Greasy side chains and charged ones share the same small site on this target, a protein containing a Rho termination factor-like N-terminal domain. A binder has to cover the nonpolar surface while finding partners for nearby acidic groups, which are costly to strip of water. Here the binder is an antibody Fv. All structures and binding effects below are computed, and none has been measured.

Target sequence: MRLIKDNVERVADGEQADKLKALGFQEIGSTATETVGSEDKSPDKMSVAELKSLAKKKGIEGAGSLTKAELLAVLKDVTMDD

Starting Fv: VH: EVQLVQSGPELKKPGASVKVSCKASGYTFTDNIINWVRQAPGQGLEWMGWIYTGTGETTYADDFKGRFVFSLDTSVSTAYLQISSLKAEDTAVYYCERFGLRDNWGQGTLVTVSS VL: DIQVTQSPSSLSASVGDRVTITCITSTDEPPFFNWYQQKPGKVPKLLISGAKRLQPGVPSRFSGSGSGTDFTLTISSLQPEDVATYYCLQMLDGLYTFGQGTKVEIK

Predicted complex (target, then binder):
């Protein structure tokens, strides 16, 4: 597993990971295969097709012509406009 | 408040280089697109390209492939436009702009190239 | 070449007139389309994003419409503060093209 504290990353498993957690390191990385909360899927983890579908649901005309980077930018602005 | 503040005007000779800065504040700098737009005196807007602040990925318009280089320093939330081998026809106002559903333009940087 | 043709290049109208500015793209794929206003001596300002989405603080006399290849900015009742140059921007697959601009003046 990968762990981080402040700006320091370490890779460790088993007892070493437990020791790093005790020192204040926190696990980073994906638990996606075992995460069930689909309502919280981050836009940066979505496919281009999923991003286009979400943009359509949000009423963003012409989103089908946008790249992934552009889709992420417009969807960030939509969530800030609520 | 979201703000893009550009470096001041530049007076250069042909053949020199210039680096225009665009400092962002009031939002998370990463995971955004910064466009660069040129406007020559009395002329319309020209899209030069963009840089994605999440990865540093760039796209350049065909007319701006070569002497024009976009870059970032994410530690100071700043995008840069570097123009090498300056020509008189590079005289223009250069804008940075944050792409999105909302509008944020830098104030523009006048670059004057004159012998 | 994919191009955007903006028309007219200039217009002169009276206060209260309805004015229309059109951008035509050379492709049938529906692009992401913005409209910008640039007042003399000022930086450009986004009026409309995604063809129809009016920016906060932009007066409701501004509207955008379009589908396919024709995109239109309309000012339903021209006001003195609307004197500016207007630009469309087509965004297609990460490549952007500005229209040539339309200078709007009051008679």
């Amino acid at each position: 597993m990968r762990l981080i504290k402040d700006n320091v990353e370490r890779v460790a498993d088993g007892e070493q990971a437990d020791k790093l957690k005790a020192l204040g390191f926190q696990e980073i990385g994906s638990t996606a295969t075992e995460t069930v909360g689909s309502e919280d899927k981050s836009p940066d983890k979505m496919s281009v097709a999923e991003l286009k579908s979400l943009a359509k649901k949000k009423g963003i005309e012409g989103a089908g012509s946008l790249t992934k980077a552009e889709l992420l930018a417009v969807l960030k602005d939509v969530t800030m406009d609520d | 408040e979201v703000q893009l503040v550009q470096s001041g005007p530049e007076l250069k000779k042909p053949g020199a280089s210039v680096k225009v800065s665009c400092k962002a504040s009031g939002y998370t700098f990463t995971d955004n697109i910064i466009n660069w737009v040129r406007q020559a005196p009395g002329q319309g807007l020209e899209w030069m390209g963009w840089i994605y602040t999440g990865t540093g990925e760039t796209t350049y318009a065909d007319d701006f492939k070569g002497r024009f280089v976009f870059s970032l320093d994410t530690s100071v939330s700043t995008a840069y436009l570097q123009i090498s081998s300056l020509k008189a026809e590079d005289t223009a106002v250069y804008y940075c702009e944050r792409f999105g559903l909302r509008d944020n333009w830098g104030q523009g940087t006048l670059v004057t190239v004159s012998s | 070449d994919i191009q955007v043709t903006q028309s007219p290049s200039s217009l002169s109208a009276s206060v209260g007139d309805r004015v229309t500015i059109t951008c035509i793209t050379s492709t049938d794929e529906p692009p992401f389309f913005n409209w910008y206003q640039q007042k003399p001596g000022k930086v450009p300002k986004l009026l409309i994003s995604g063809a129809k989405r009016l920016q906060p603080g932009v007066p409701s006399r501004f509207s955008g419409s379009g589908s396919g290849t024709d995109f239109t900015l309309t000012i339903s009742s021209l006001q003195p503060e609307d004197v500016a140059t207007y630009y469309c921007l087509q965004m297609l697959d990460g490549l952007y093209t500005f229209g040539q601009g339309t200078k709007v003046e009051i008679k």

H: and L: mark the binder's heavy and light chains, and residues without a prefix belong to the target. Numbering is sequential along each chain, rather than by an antibody scheme.

At the start, CDR-H3 lies against the helical stretch from E70 to D81, while CDR-L1 and CDR-L3 reach the neighbouring segment from I60 to L66. Each candidate is made from, and compared with, the incumbent, the best design so far.

Is L:F32Y/L:L92P expected to enhance or reduce affinity?

Result: It is expected to reduce it. In CDR-L1, L:F32 rests against I60, E61, G62 and L66. Tyrosine keeps most of this and adds a backbone hydrogen bond with S65, but loses E61, and L:P30 loses its own bond to S65. Position L:92, in CDR-L3, only grazes S65 as either leucine or proline. The cost cannot be assigned to one mutation.

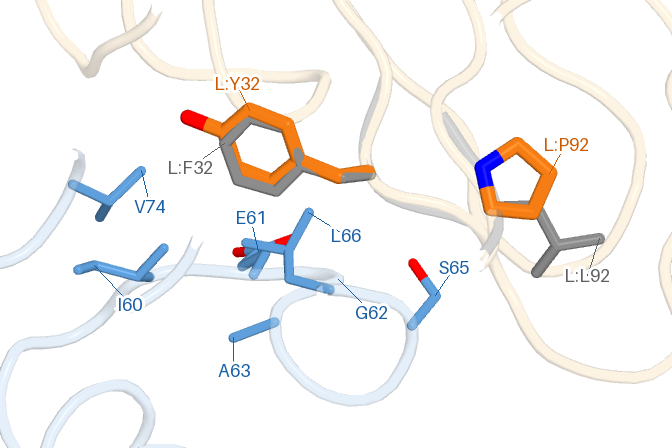
L:F32Y/L:L92P near I60, G62, S65 and L66, with old side chains gray, new ones orange and target residues blue. Here and below, any dashes link polar atoms that lie close in one sampled model; only those that persist from model to model count as bonds in the text.

Is the L:R53Q candidate predicted to bind more tightly or more loosely than the incumbent?

Result: More loosely. L:R53, in CDR-L2, forms a salt bridge with D81, whereas neutral glutamine finds no lasting partner. The positive charge probably matters beside this acidic part of the helix.

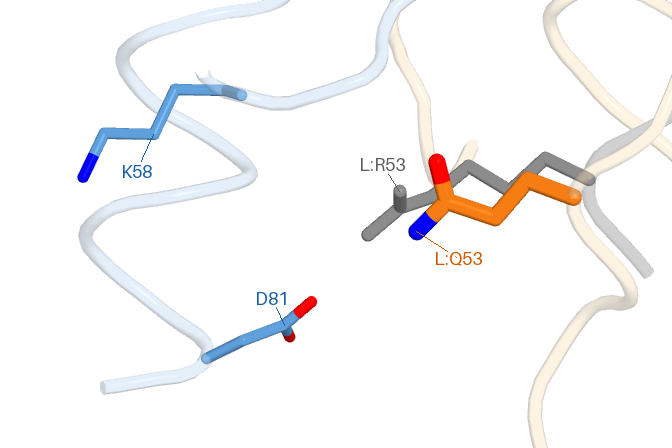
L:R53Q, shown with K58 and D81.

Does the model have H:G100S binding less or more avidly?

Result: About equally avidly, so the incumbent stays. H:G100, in CDR-H3, brushes V74 and D77. Serine adds a hydrogen bond to D77, but H:R102 loses its backbone bond to that residue and H:L101 loses touch with I60. Gain and loss may cancel.

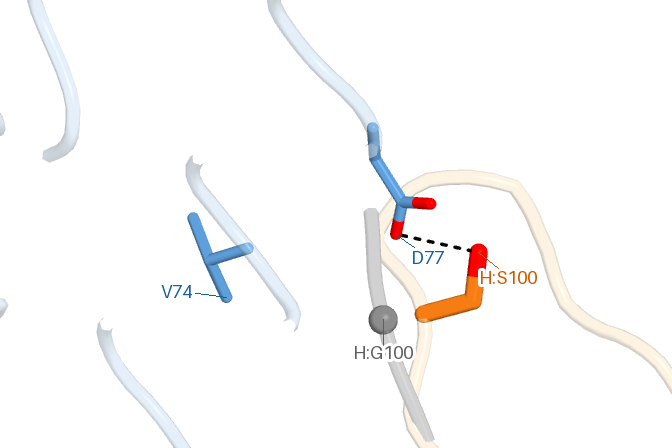
H:G100S beside V74 and D77.

L:G94P would impair predicted recognition of the target: true or false?

Result: True, and severely. L:G94, in CDR-L3, lies lightly against S65, T67 and E70. With proline, the complex cannot be modelled reliably, so the new contacts are unknown. Proline adds bulk and restricts the backbone, either of which could disturb a loop lying this close to the target.

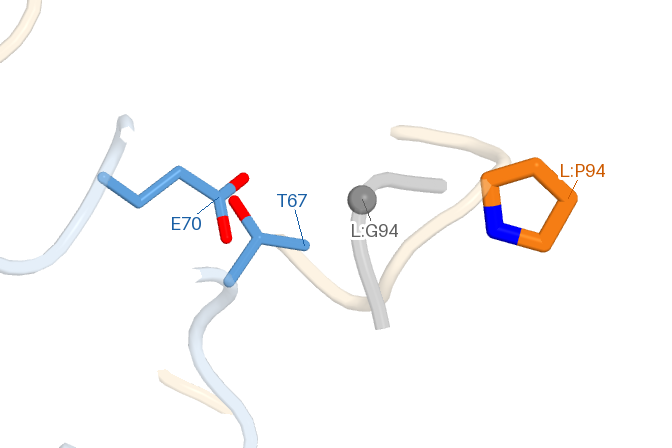
L:G94P, shown with T67 and E70.

Does H:G54K outperform the incumbent in predicted binding?

Result: Yes, and it becomes the incumbent. The glycine in CDR-H2 has no regular contact, while lysine reaches just far enough to touch D44. Attraction between their opposite charges plausibly outweighs the loss of the backbone hydrogen bond from H:T30 to K76.

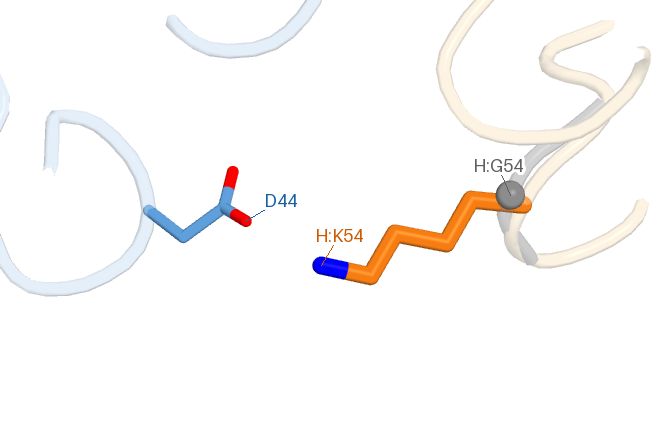
H:G54K and the target's D44.

With L:M91I, would the binder be expected to hold the target more firmly?

Result: Yes, more firmly, and the mutation is carried forward. In CDR-L3, methionine only skims S65. Isoleucine also makes light contact with L66 and E70, although L:K52 no longer rests against E61. A stiffer, branched side chain may fit better here, but such faint contacts are only a partial explanation.

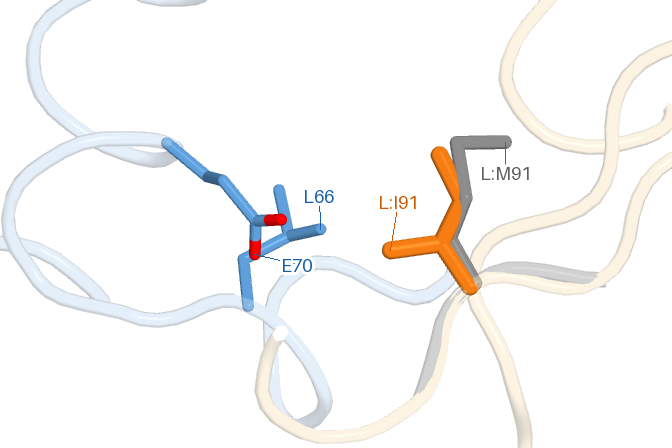
L:M91I near L66 and E70.

Is the expected effect of H:T53P/H:R102H to raise affinity or to lower it?

Result: To raise it, so both mutations join the incumbent. Position H:53, in CDR-H2, has no consistent contact before or after. In CDR-H3, histidine keeps arginine's backbone hydrogen bond and packing with D77, and replaces the salt bridge to D81 with a hydrogen bond and close packing.

Elsewhere, H:D31 gains a salt bridge with K76, H:R98 loses its bridge with D77, and H:I33 leaves A69 and E70. The histidine may fit more snugly, or the proline may steady its loop, but neither is tested alone.

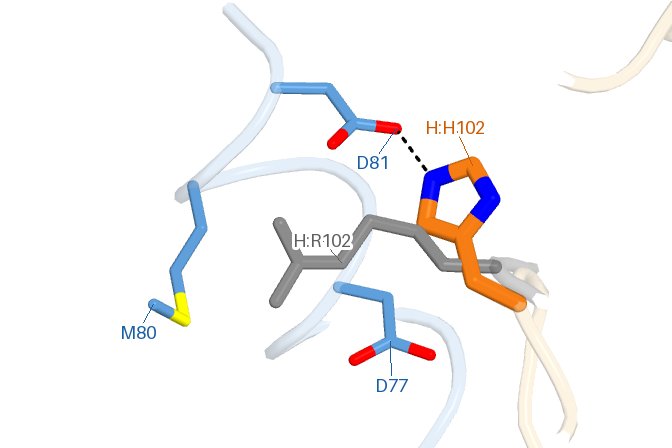
H:R102H with D77, M80 and D81.

Would L:F33L make predicted binding tighter or looser?

Result: Neither, and it is not kept. Although it adjoins L:F32 in CDR-L1, this position makes no sustained contact as phenylalanine or leucine, which probably explains the tolerance.

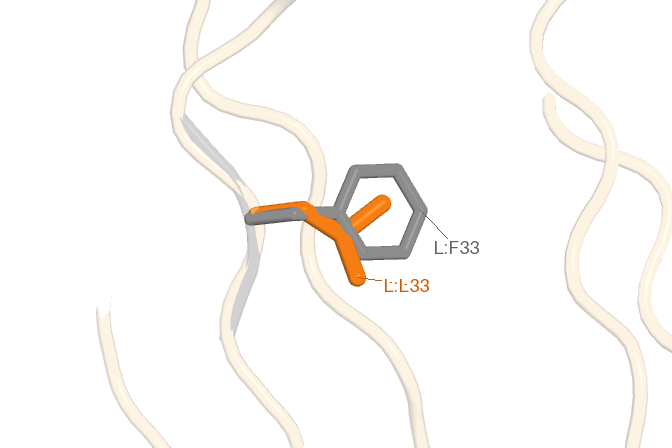
L:F33L, with no target residue near enough to be drawn.

Is H:R98F/L:F32W computed to bind less or more avidly than the incumbent?

Result: Less avidly. H:R98, in CDR-H3, has only a slight contact with D77 by now, and phenylalanine has none that persists. Tryptophan at L:32 keeps I60, G62 and L66 and extends to A63 and V74. H:F99 gains L66, but H:H102 loses its backbone bond to D77. The lost charge or the larger ring could be responsible, and the wider contact does not make up the difference.

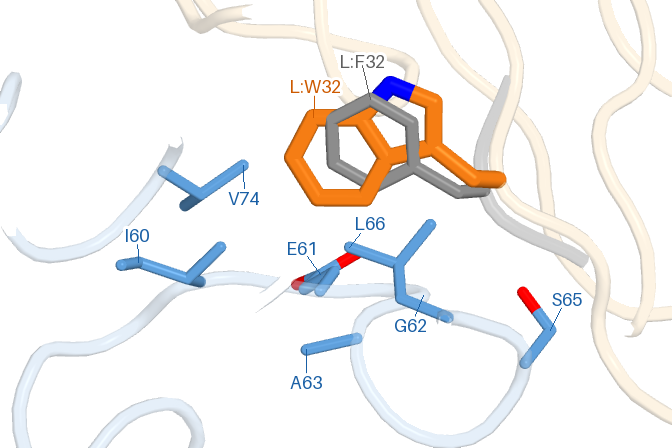
L:F32W among I60, G62, A63, L66 and V74.

Is it true that L:G94S would impair recognition in the model?

Result: True. Serine retains only a faint contact with T67, giving up glycine's contacts with S65 and E70, while L:L92 settles against S65. Since both serine and proline fare worse, this spot in CDR-L3 seems to need glycine's small size or backbone freedom.

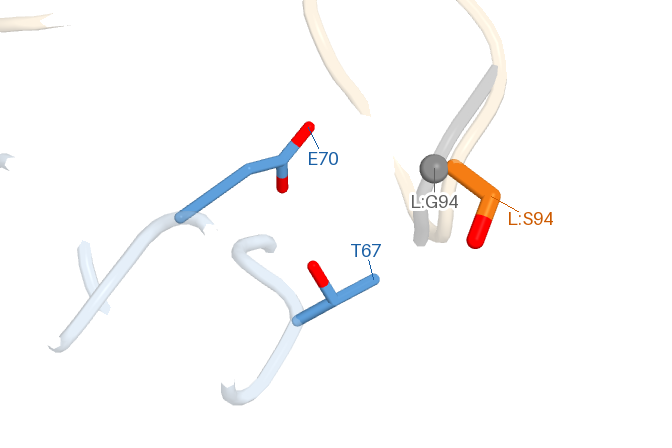
L:G94S beside T67 and E70.

Is H:F99W/L:K52R predicted to outperform the incumbent?

Result: No, they perform alike, and neither mutation is retained. H:F99, in CDR-H3, covers E70, A73 and V74, and tryptophan adds L66. In CDR-L2, arginine turns lysine's glancing contact with E61 into close packing and a salt bridge. Both look helpful, so the contacts do not explain the lack of gain.

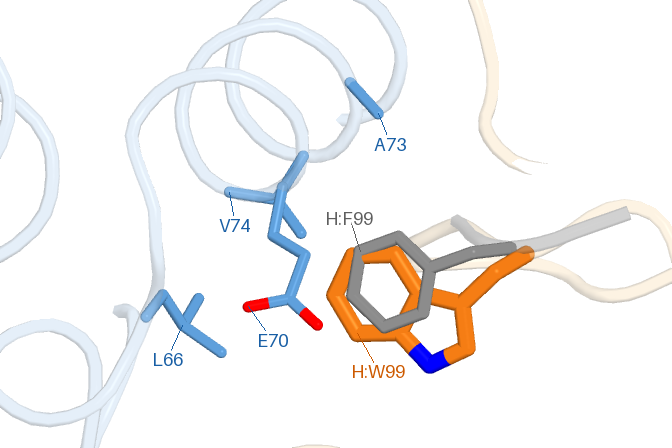
H:F99W against L66, E70, A73 and V74.

Would the modelled grip be firmer with H:L101P/L:G50S?

Result: No, less firm. H:L101, in CDR-H3, lies against V74, D77 and V78 and makes a backbone hydrogen bond to D77. Proline, which has no backbone NH, loses that bond and the V78 contact, and H:H102 also loses its backbone bond to D77.

In CDR-L2, serine hydrogen-bonds to the backbone of E61, which glycine merely brushes, and L:I91 closes on L66. The disruption around D77 is the likelier cause, though the pairing leaves this unproven.

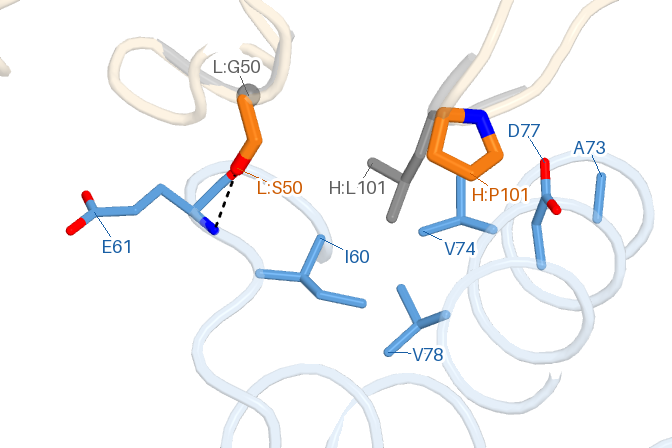
H:L101P/L:G50S with I60, E61, V74, D77 and V78.

Should H:L101Y be expected to enhance affinity or reduce it?

Result: To reduce it. Tyrosine keeps all of leucine's contacts and adds I60. H:R98 regains its salt bridge with D77, and L:I91 presses against L66. These contacts do not account for the decline, though a long, polar-tipped ring may suit the surface around V74 and V78 less well than leucine does.

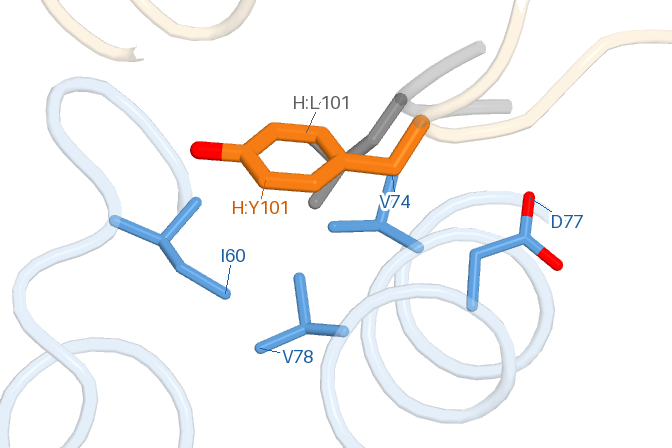
H:L101Y near I60, V74, D77 and V78.

Does L:L92E bind more tightly or more loosely in the prediction?

Result: It binds about as well, leaving the incumbent in place. Glutamate sits more fully against S65 than leucine does, but forms no salt bridge. This CDR-L3 position may be exposed enough to accept a charge without benefiting from it.

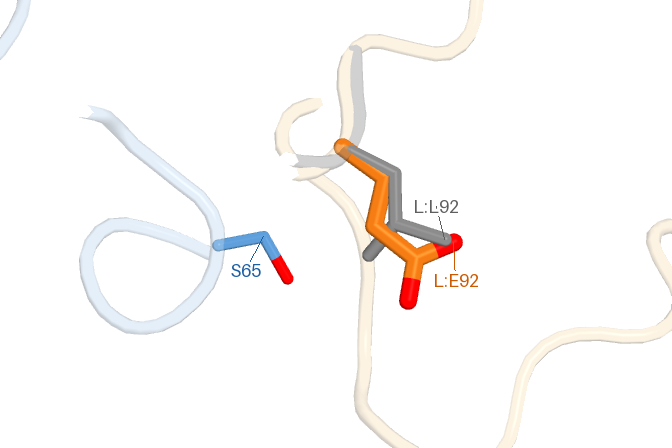
L:L92E next to S65.

Would L:F32Q be predicted to bind less or more avidly?

Result: Less avidly. Glutamine keeps G62 and L66, hydrogen-bonds to the backbone of E61 and gains a backbone bond with S65, but it loses I60. H:H102 also loses its packing and backbone bond with D77, while H:D31 gains packing against K76. Polar bonds apparently cannot replace a ring lying over I60 and L66. The tyrosine and tryptophan candidates are consistent with a preference for phenylalanine, although each carries a second mutation.

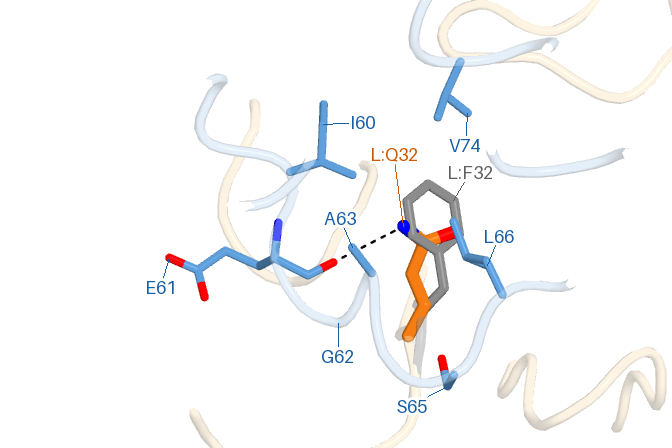
L:F32Q among I60, E61, G62, S65 and L66.

H:G100N would impair computed recognition of the target: true or false?

Result: False; recognition stays steady, and the incumbent is unchanged. Asparagine rests against D77 and hydrogen-bonds to it, where glycine only brushes D77 and V74. As with serine, the new bond brings no clear benefit, perhaps because it merely replaces bonds to water.

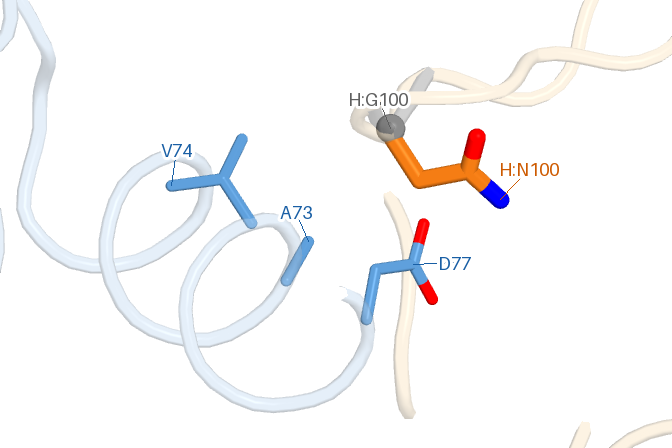
H:G100N with A73, V74 and D77, the old binder being overlaid on the new pose.

The best design overall carries H:T53P/H:G54K/H:R102H/L:M91I. It is predicted to bind far better than the starting Fv, and its interface is modelled with confidence, including a salt bridge between H:K54 and D44.

Final Fv: VH: EVQLVQSGPELKKPGASVKVSCKASGYTFTDNIINWVRQAPGQGLEWMGWIYPKTGETTYADDFKGRFVFSLDTSVSTAYLQISSLKAEDTAVYYCERFGLHDNWGQGTLVTVSS VL: DIQVTQSPSSLSASVGDRVTITCITSTDEPPFFNWYQQKPGKVPKLLISGAKRLQPGVPSRFSGSGSGTDFTLTISSLQPEDVATYYCLQILDGLYTFGQGTKVEIK

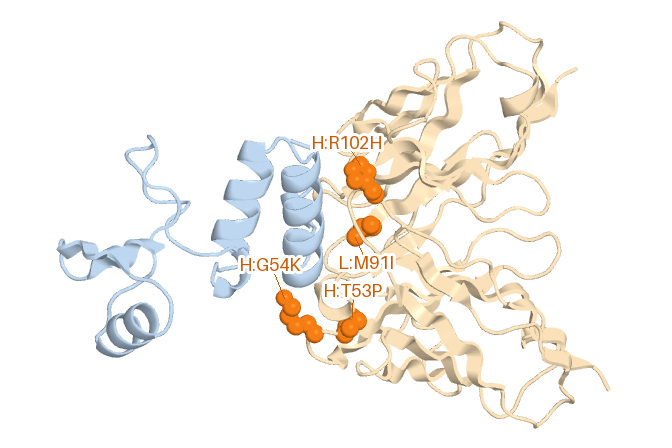
The whole final complex, with the target pale blue, the binder pale orange and the side chains that differ from the start as orange spheres.

For this target, the predictions favor a nonpolar centre of moderate size: an aromatic ring at H:99 over E70, A73 and V74, leucine at H:101 against V74 and V78, and phenylalanine at L:32 over I60, G62 and L66. Isoleucine is preferred to methionine at L:91. H:Y52 covers A69, and L:Y96 lies against E70 and hydrogen-bonds to it.

Around that centre, they favor lysine at H:54 for D44, arginine at L:53, which pairs with D81 in the starting model, and histidine at H:102 together with proline at H:53. H:D31 pairs with K76. Backbone hydrogen bonds tie H:L101 and H:H102 to D77, and L:P30 and L:D93 to S65.

The predictions argue against replacing L:G94, removing the charge at L:53, putting glutamine at L:32 or tyrosine at H:101, and probably against disturbing the backbone bonds to D77. The substitutions tried singly at H:100, L:33 and L:92 are tolerated without gain, and an added contact is not in itself a sign of better predicted binding.